Nanobody variants against a phage head-tail joining protein

The site on this Pseudovibrio phage head-tail joining protein posed a mixed chemical problem. Its strands and an adjoining helix presented hydrophobic side chains, exposed backbone and positive charges close together, so a binder had to cover nonpolar surface while compensating polar groups for the water they lost. All structures and binding effects described here came from computation rather than measurement.

Target sequence: MRAGWLRNKVQVEREMQTPDGAGGVSVEWQIIAAIRGELRMSKGKEVVSSGQIEASAMGTVSLRYSTVTASITEADRVVVDGIPMNIRSVRDPEGRKRRIELIVERGVAQ

Starting nanobody: EVQLVESGGGLVQAGGFLRLSCELRGSTLGDYAMAWFRQAPGKEREFVAGMNSIIIQAEFVKGRFTISRDNAKSTVYLQMSSLKPEDTAIYFCARGEYDDLIPDAGDFAYWGRGTQVTVSS

A model of the two together, with the target as the first chain:
Amino acid sequence: MRAGWLRNKVQVEREMQTPDGAGGVSVEWQIIAAIRGELRMSKGKEVVSSGQIEASAMGTVSLRYSTVTASITEADRVVVDGIPMNIRSVRDPEGRKRRIELIVERGVAQ
Amino acid sequence: EVQLVESGGGLVQAGGFLRLSCELRGSTLGDYAMAWFRQAPGKEREFVAGMNSIIIQAEFVKGRFTISRDNAKSTVYLQMSSLKPEDTAIYFCARGEYDDLIPDAGDFAYWGRGTQVTVSS
Repeated sequence: MRAGWLRNKVQVEREMQTPDGAGGVSVEWQIIAAIRGELRMSKGKEVVSSGQIEASAMGTVSLRYSTVTASITEADRVVVDGIPMNIRSVRDPEGRKRRIELIVERGVAQ
Repeated sequence: EVQLVESGGGLVQAGGFLRLSCELRGSTLGDYAMAWFRQAPGKEREFVAGMNSIIIQAEFVKGRFTISRDNAKSTVYLQMSSLKPEDTAIYFCARGEYDDLIPDAGDFAYWGRGTQVTVSS
């Protein structure tokens, strides 16, 4: 049996605003990519020891470079293996256009 | 050797329905990302709908088109409804190299020759 969980399933979602016909907008999240990536959670016990449980859920999501993944911003979010995460920063390591790294945070509203 | 064969295009009136088929030859569908793109005259190919374990639709589709698959037949479908004249285009089936689904033509390795869809007003 092949181990189908060698890489994380990552949905990239973007908030879209559309005119609602009454002078306002309606807002909805749209999936803009569904790709395999790698989630590496940071050492959360270091942050939990400081008393900030939600800040301890930081991690890095690595995605391959593409025009779509290069367009990801901190306004987007990801769902990794069904777990929603906020994007705190986006980088292309050394500008090489090989991968996009997202610094992510689980479950943080604060 | 991998080939994609589209069929089911044709002329249809606005508001009408059409079902496109795409047979994958030389491989099973497996976990590959499968997608439909379209190209109107003078425009670049644009993503219409695609699937791996999930489905992504272009915003302009707004639920009017449904992508589905039949693994036993190695076939992917695009059920089109509420068709509009601006849906007139050549519709292409595409397969990714892997199961990643990114709605960008540059991410797909294999392409069919396309099937014409024409929607009259």

Numbering is sequential along each chain and follows no antibody scheme. The starting nanobody, the initial running best, used two of its binding loops. CDR2 lay against target Gln11, Ile31, Ala33 and Ala34, while CDR3 met the strand from target Ile32 to Arg36 and reached target Arg64, Thr67 and Val68.

The first variant combined I56T, L101V and D107N, and it underperformed badly in silico. In CDR2, Ile56 had rested on target Ile31 and Ala33. In CDR3, Leu101 had shared a backbone hydrogen bond with target Ala34, and Asp107 had formed a salt bridge with target Arg64. No reliable pose emerged, and lost hydrophobic surface or lost charge could have contributed.

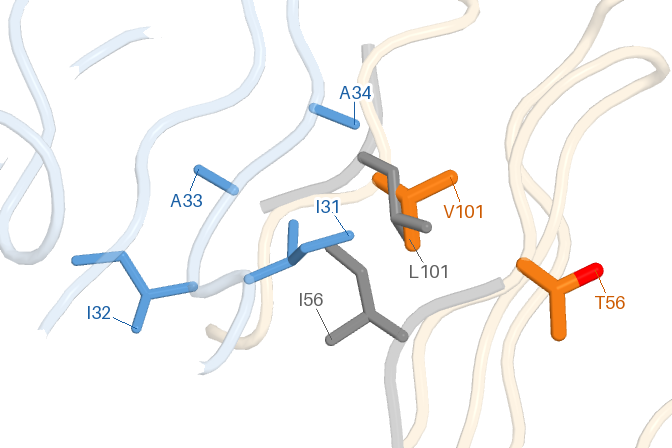
I56T and L101V laid onto the earlier pose beside target Ile31 to Ala34, with old side chains gray, new ones orange and target residues blue. Throughout, dashed lines are the polar contacts of just the one model drawn; the text follows the consensus of the predictions, so the two can differ.

With I56L, L101W and D104S, computed binding went down sharply. These changes reshaped the side chain against target Ile31 and Ala33, added bulk near target Ala34 and replaced the CDR3 aspartate hydrogen-bonded to target Thr67. The variant could not be placed confidently, and no single change could be blamed.

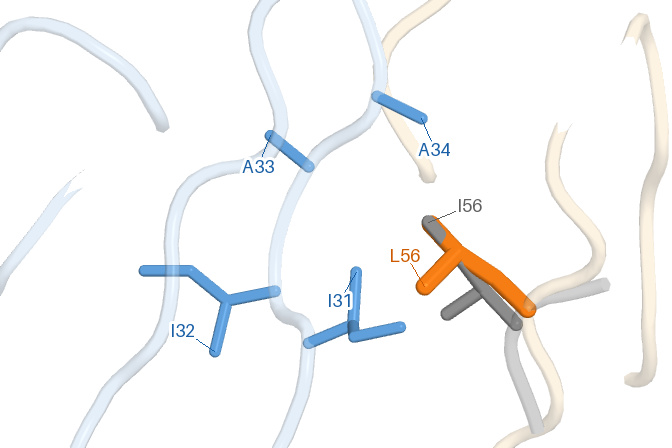
I56L beside target Ile31, Ile32, Ala33 and Ala34.

P103A in CDR3 was predicted to weaken binding. Pro103 had sat against target Ile32, whereas alanine left the pose uncertain. Proline's ring supplies nonpolar surface and restricts the backbone, and either property may have mattered.

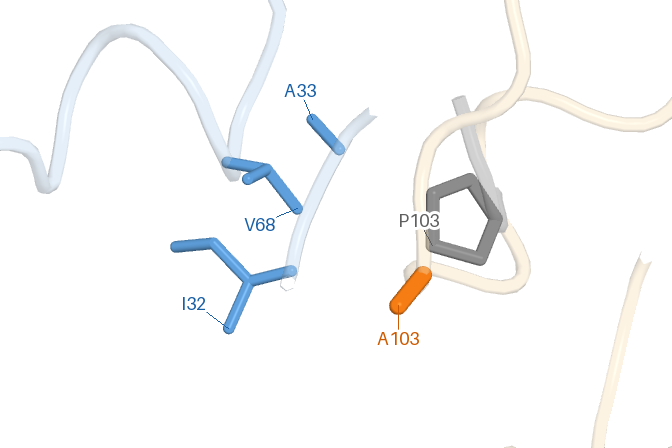
P103A with target Ile32, Ala33 and Val68.

D100L, also in CDR3, was predicted to be very harmful. Asp100 had lain against target Ile35, hydrogen-bonded to the backbone of target Arg36 and paired with target Arg64. Leucine's side chain can make neither polar interaction, which may explain why no dependable pose remained.

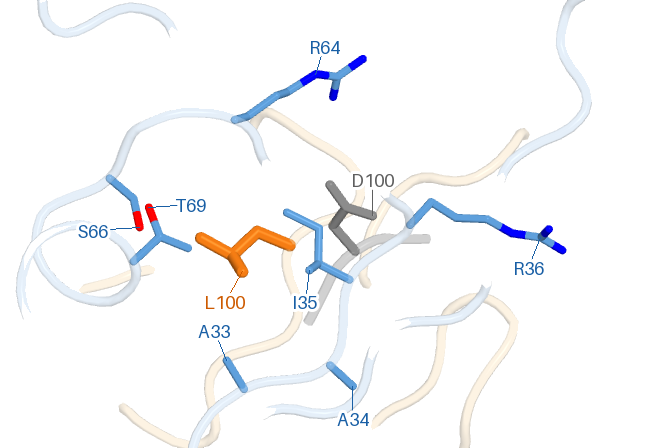
D100L among target residues including Ile35, Arg36 and Arg64.

Computed binding fell steeply with L101A. The bond from Leu101 to target Ala34 used backbone atoms that alanine also has, so the contacts did not explain the drop or the uncertain pose. Perhaps leucine helped hold CDR3 in shape.

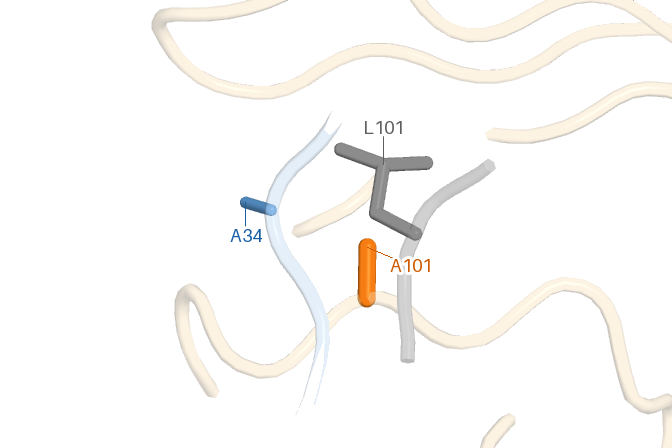
L101A beside target Ala34.

A variant carrying Y32N, I54V and D104K greatly underperformed the start in silico. Tyr32 in CDR1 had made no consistent contact, Ile54 in CDR2 had nestled against target Gln11, Ile31 and Ala34, and Asp104 had bonded to target Thr67. With simultaneous changes and no trustworthy pose, the cause stayed open.

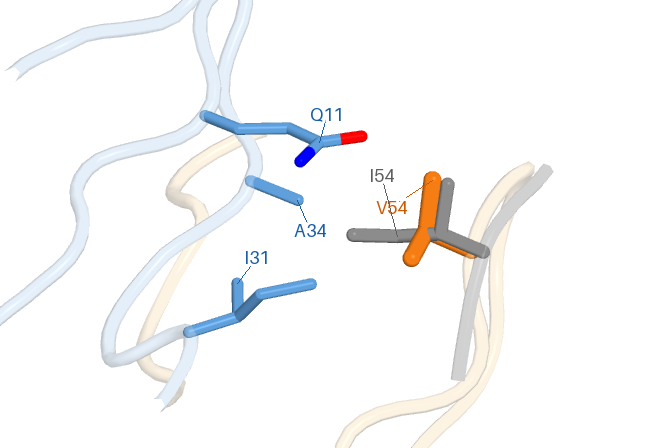
I54V laid onto the earlier pose, with target Gln11, Ile31 and Ala34.

D107E was predicted to strengthen binding, and this variant became the running best. Glu107 kept the salt bridge to target Arg64, although nanobody Asp104 lost its hydrogen bond to target Thr67. Glutamate holds the same charge one methylene farther out, which may have allowed a more comfortable reach to the arginine.

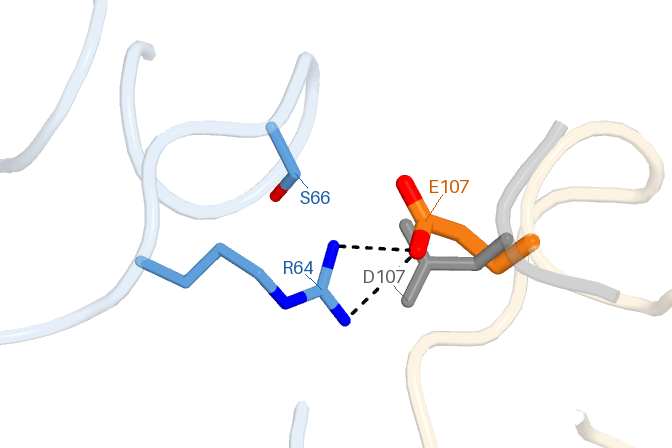
D107E with target Arg64 and Ser66.

Adding Y32N, I55T and D104K to that design lowered computed binding. Nanobody position 32 still lacked a steady partner, and position 55 in CDR2 still only grazed target Ile31. The visible difference was that Lys104 leaned on target Val68, whereas Asp104 had brushed target Thr67.

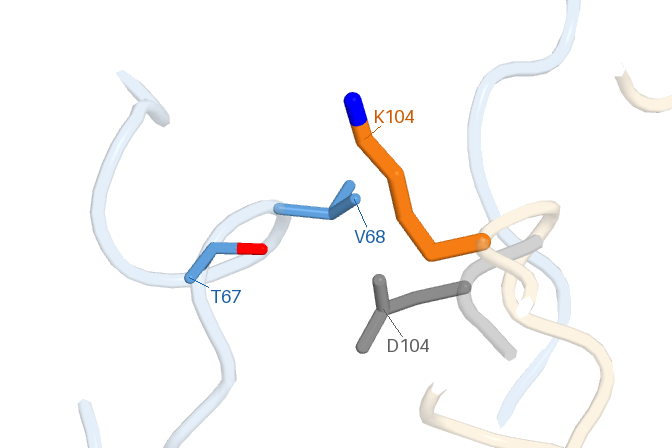
D104K with target Thr67 and Val68.

D104K alone also underperformed in silico. Lysine again settled against target Val68, so this change could account for the previous decline without its companions. Reversing a negative charge in the region of target Arg64 may have cost more than the new packing returned.

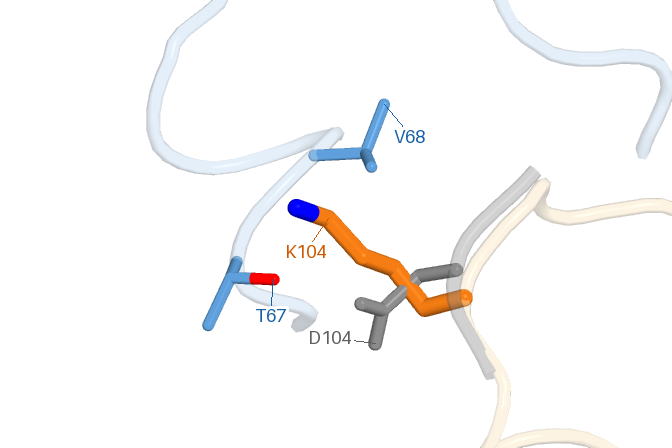
The single change D104K beside target Thr67 and Val68.

Together, S53E, E59Y and I102M raised computed binding, and all were carried forward. In CDR2, Ser53 had scarcely reached target Lys9, but Glu53 lay against it and formed a salt bridge. Nearby, Tyr59 replaced glancing contacts with packing against target Met16, Thr18, Glu28 and Gln30. In CDR3, Met102 covered target Ile35, Ser66 and Val68 as isoleucine had. This variant alone could not apportion the credit.

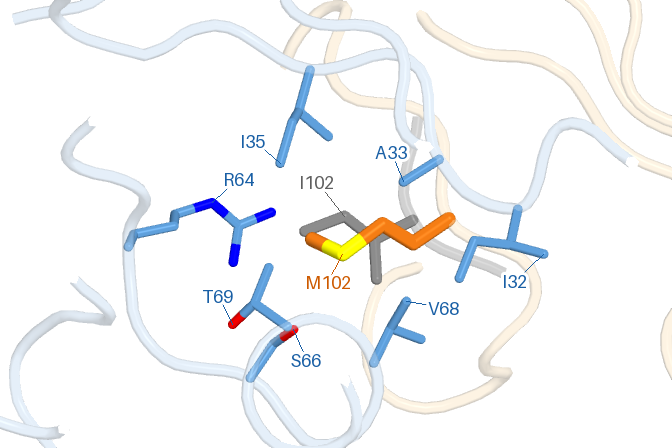
I102M among target residues including Ile35, Ser66 and Val68.

The combination of I54V, Y98S and M102I outperformed the running best in silico and replaced it. Val54 touched target Ile31, whereas Ile54 had touched target Ala34. In CDR3, Ser98 gave up the tyrosine's contact with target Arg2, and Ile102 kept methionine's partners. These contacts offered no clear reason for the gain.

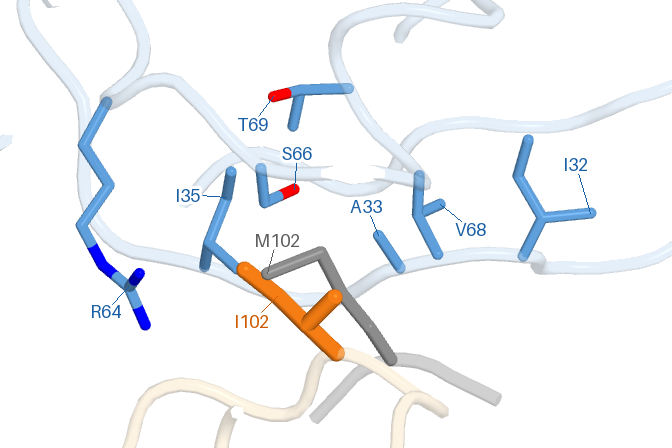
M102I among target residues including Ile35, Ser66 and Val68.

E53M was predicted to weaken binding greatly. The packing and salt bridge with target Lys9 disappeared, and methionine found no lasting partner. Since methionine is similarly long but neutral, charge was probably what had suited glutamate to this spot.

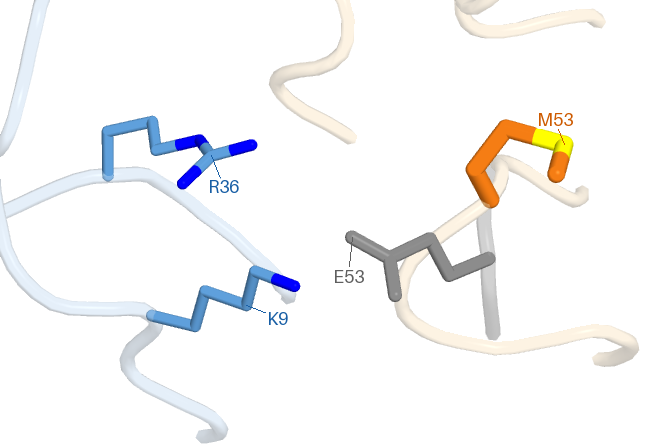
E53M with target Lys9 and Arg36.

Y59E was predicted to be harmless, leaving computed binding about level, and the running best kept its tyrosine. In that design Tyr59 hydrogen-bonded to the backbone of target Gln17 and rested on target Thr18, while Glu59 made no stable contact. Attractive-looking interactions can evidently add little to a prediction.

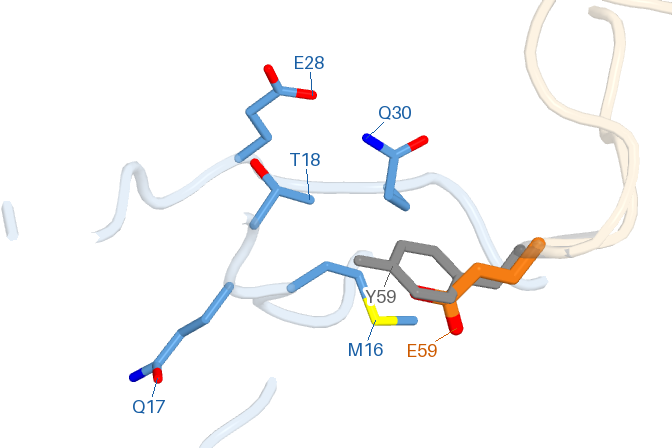
Y59E with target Met16, Gln17, Thr18, Glu28 and Gln30.

Computed binding went far down with I56H, Y59A and L101F. His56 kept target Ile31 but lost target Ala33, Ala59 met target Gln30 instead of Gln17 and Thr18, and Phe101 preserved the backbone bond to target Ala34. Because position 59 had tolerated losing tyrosine, a poor fit of either new ring seemed the likelier cause, though neither was isolated.

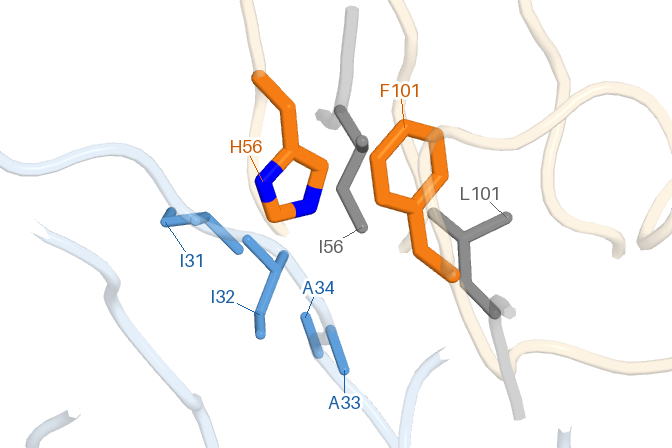
I56H and L101F beside target Ile31 to Ala34.

Restoring the starting serine through E53S was predicted to be highly harmful. Ser53 lost the salt bridge to target Lys9 and only skimmed target Arg36. The nanobody shifted, bringing Val54 onto target Lys9 and pulling Ile56 off target Ile31 and Ala33. Together with E53M, this suggested that the charge pair helped anchor CDR2.

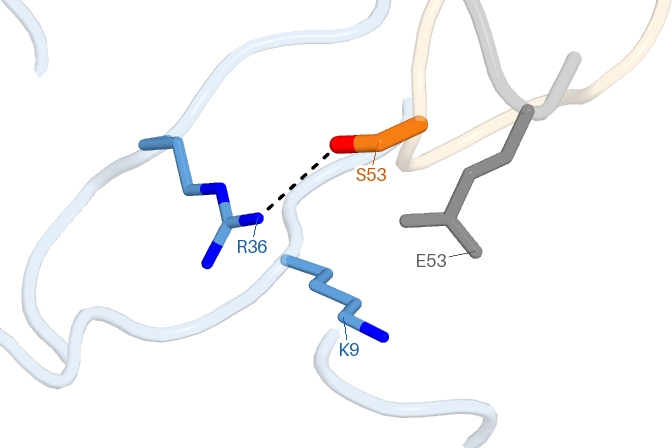
E53S with target Lys9 and Arg36.

The variant with D31N, E53S and D104E underperformed by a wide margin in silico. Position 31 in CDR1 had no steady contact before or after, and Glu104 pressed against target Val68, which aspartate had only grazed. The bridge to target Lys9 vanished again, and the pose moved much as with E53S alone, now also setting Leu101 against target Ala34. Losing Glu53 was probably sufficient to explain the result.

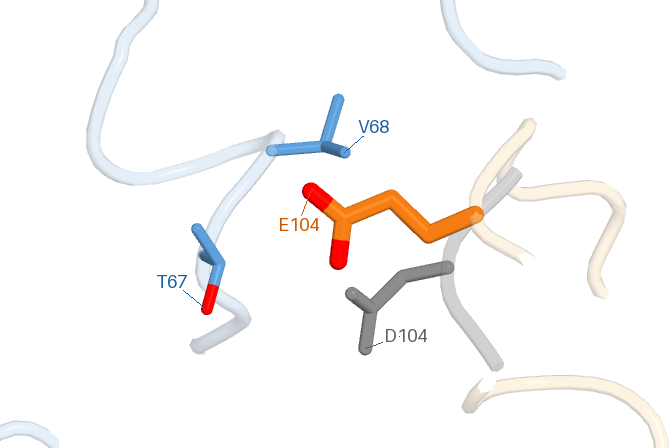
D104E with target Thr67 and Val68.

I56M, D99Q and D100S together were predicted to weaken binding severely. Met56 spread across target Ile31 to Ala34. In CDR3, Gln99 traded a salt bridge with target Arg36 for packing against that arginine and target Trp5, while Ser100 retained its other contacts but lost the bridge to target Arg64. New bridges, from nanobody Glu53 to target Arg36 and nanobody Lys62 to target Glu28, did not compensate. Removing the CDR3 charges was a plausible cause, though unproven.

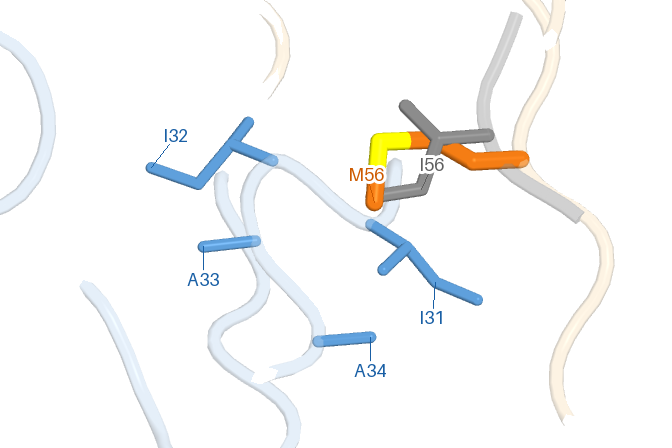
I56M beside target Ile31, Ile32, Ala33 and Ala34.

The best design overall carried S53E, I54V, E59Y, Y98S and D107E. It far outperformed the start in silico, and its interface was predicted with moderate confidence.

Final nanobody: EVQLVESGGGLVQAGGFLRLSCELRGSTLGDYAMAWFRQAPGKEREFVAGMNEVIIQAYFVKGRFTISRDNAKSTVYLQMSSLKPEDTAIYFCARGESDDLIPDAGEFAYWGRGTQVTVSS

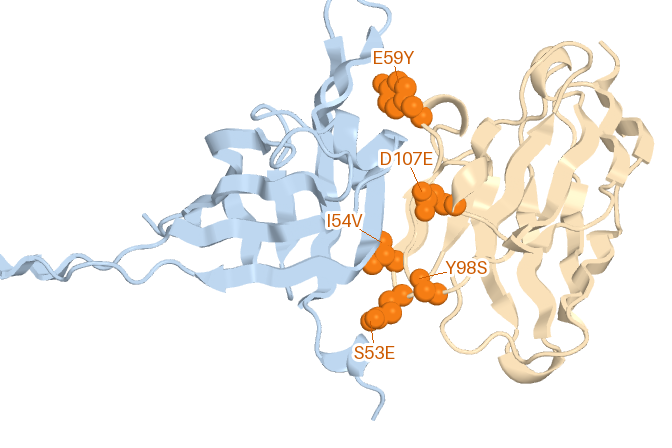
The final complex, with the target pale blue, the nanobody pale orange and side chains that differ from the start as orange spheres.

The predictions favored a binder that answered this target's positive charges with acidic side chains. The clearest cases were Glu53 against target Lys9, and Asp100 and Glu107 against target Arg64, with glutamate preferred over aspartate at 107. Asp99 paired with target Arg36, but was never changed alone.

Alongside these charges, the favored design kept nonpolar Val54, Ile56, Ile102 and Pro103 over target Ile31, Ile32, Ala33, Ile35 and Val68, while its Asn52 and Leu101 hydrogen-bonded to the backbone of target Ala34. Nanobody position 59 accepted either tyrosine or glutamate. The predictions argued against neutralizing positions 53 or 100, placing lysine at 104, or trimming Leu101 or Pro103 to alanine.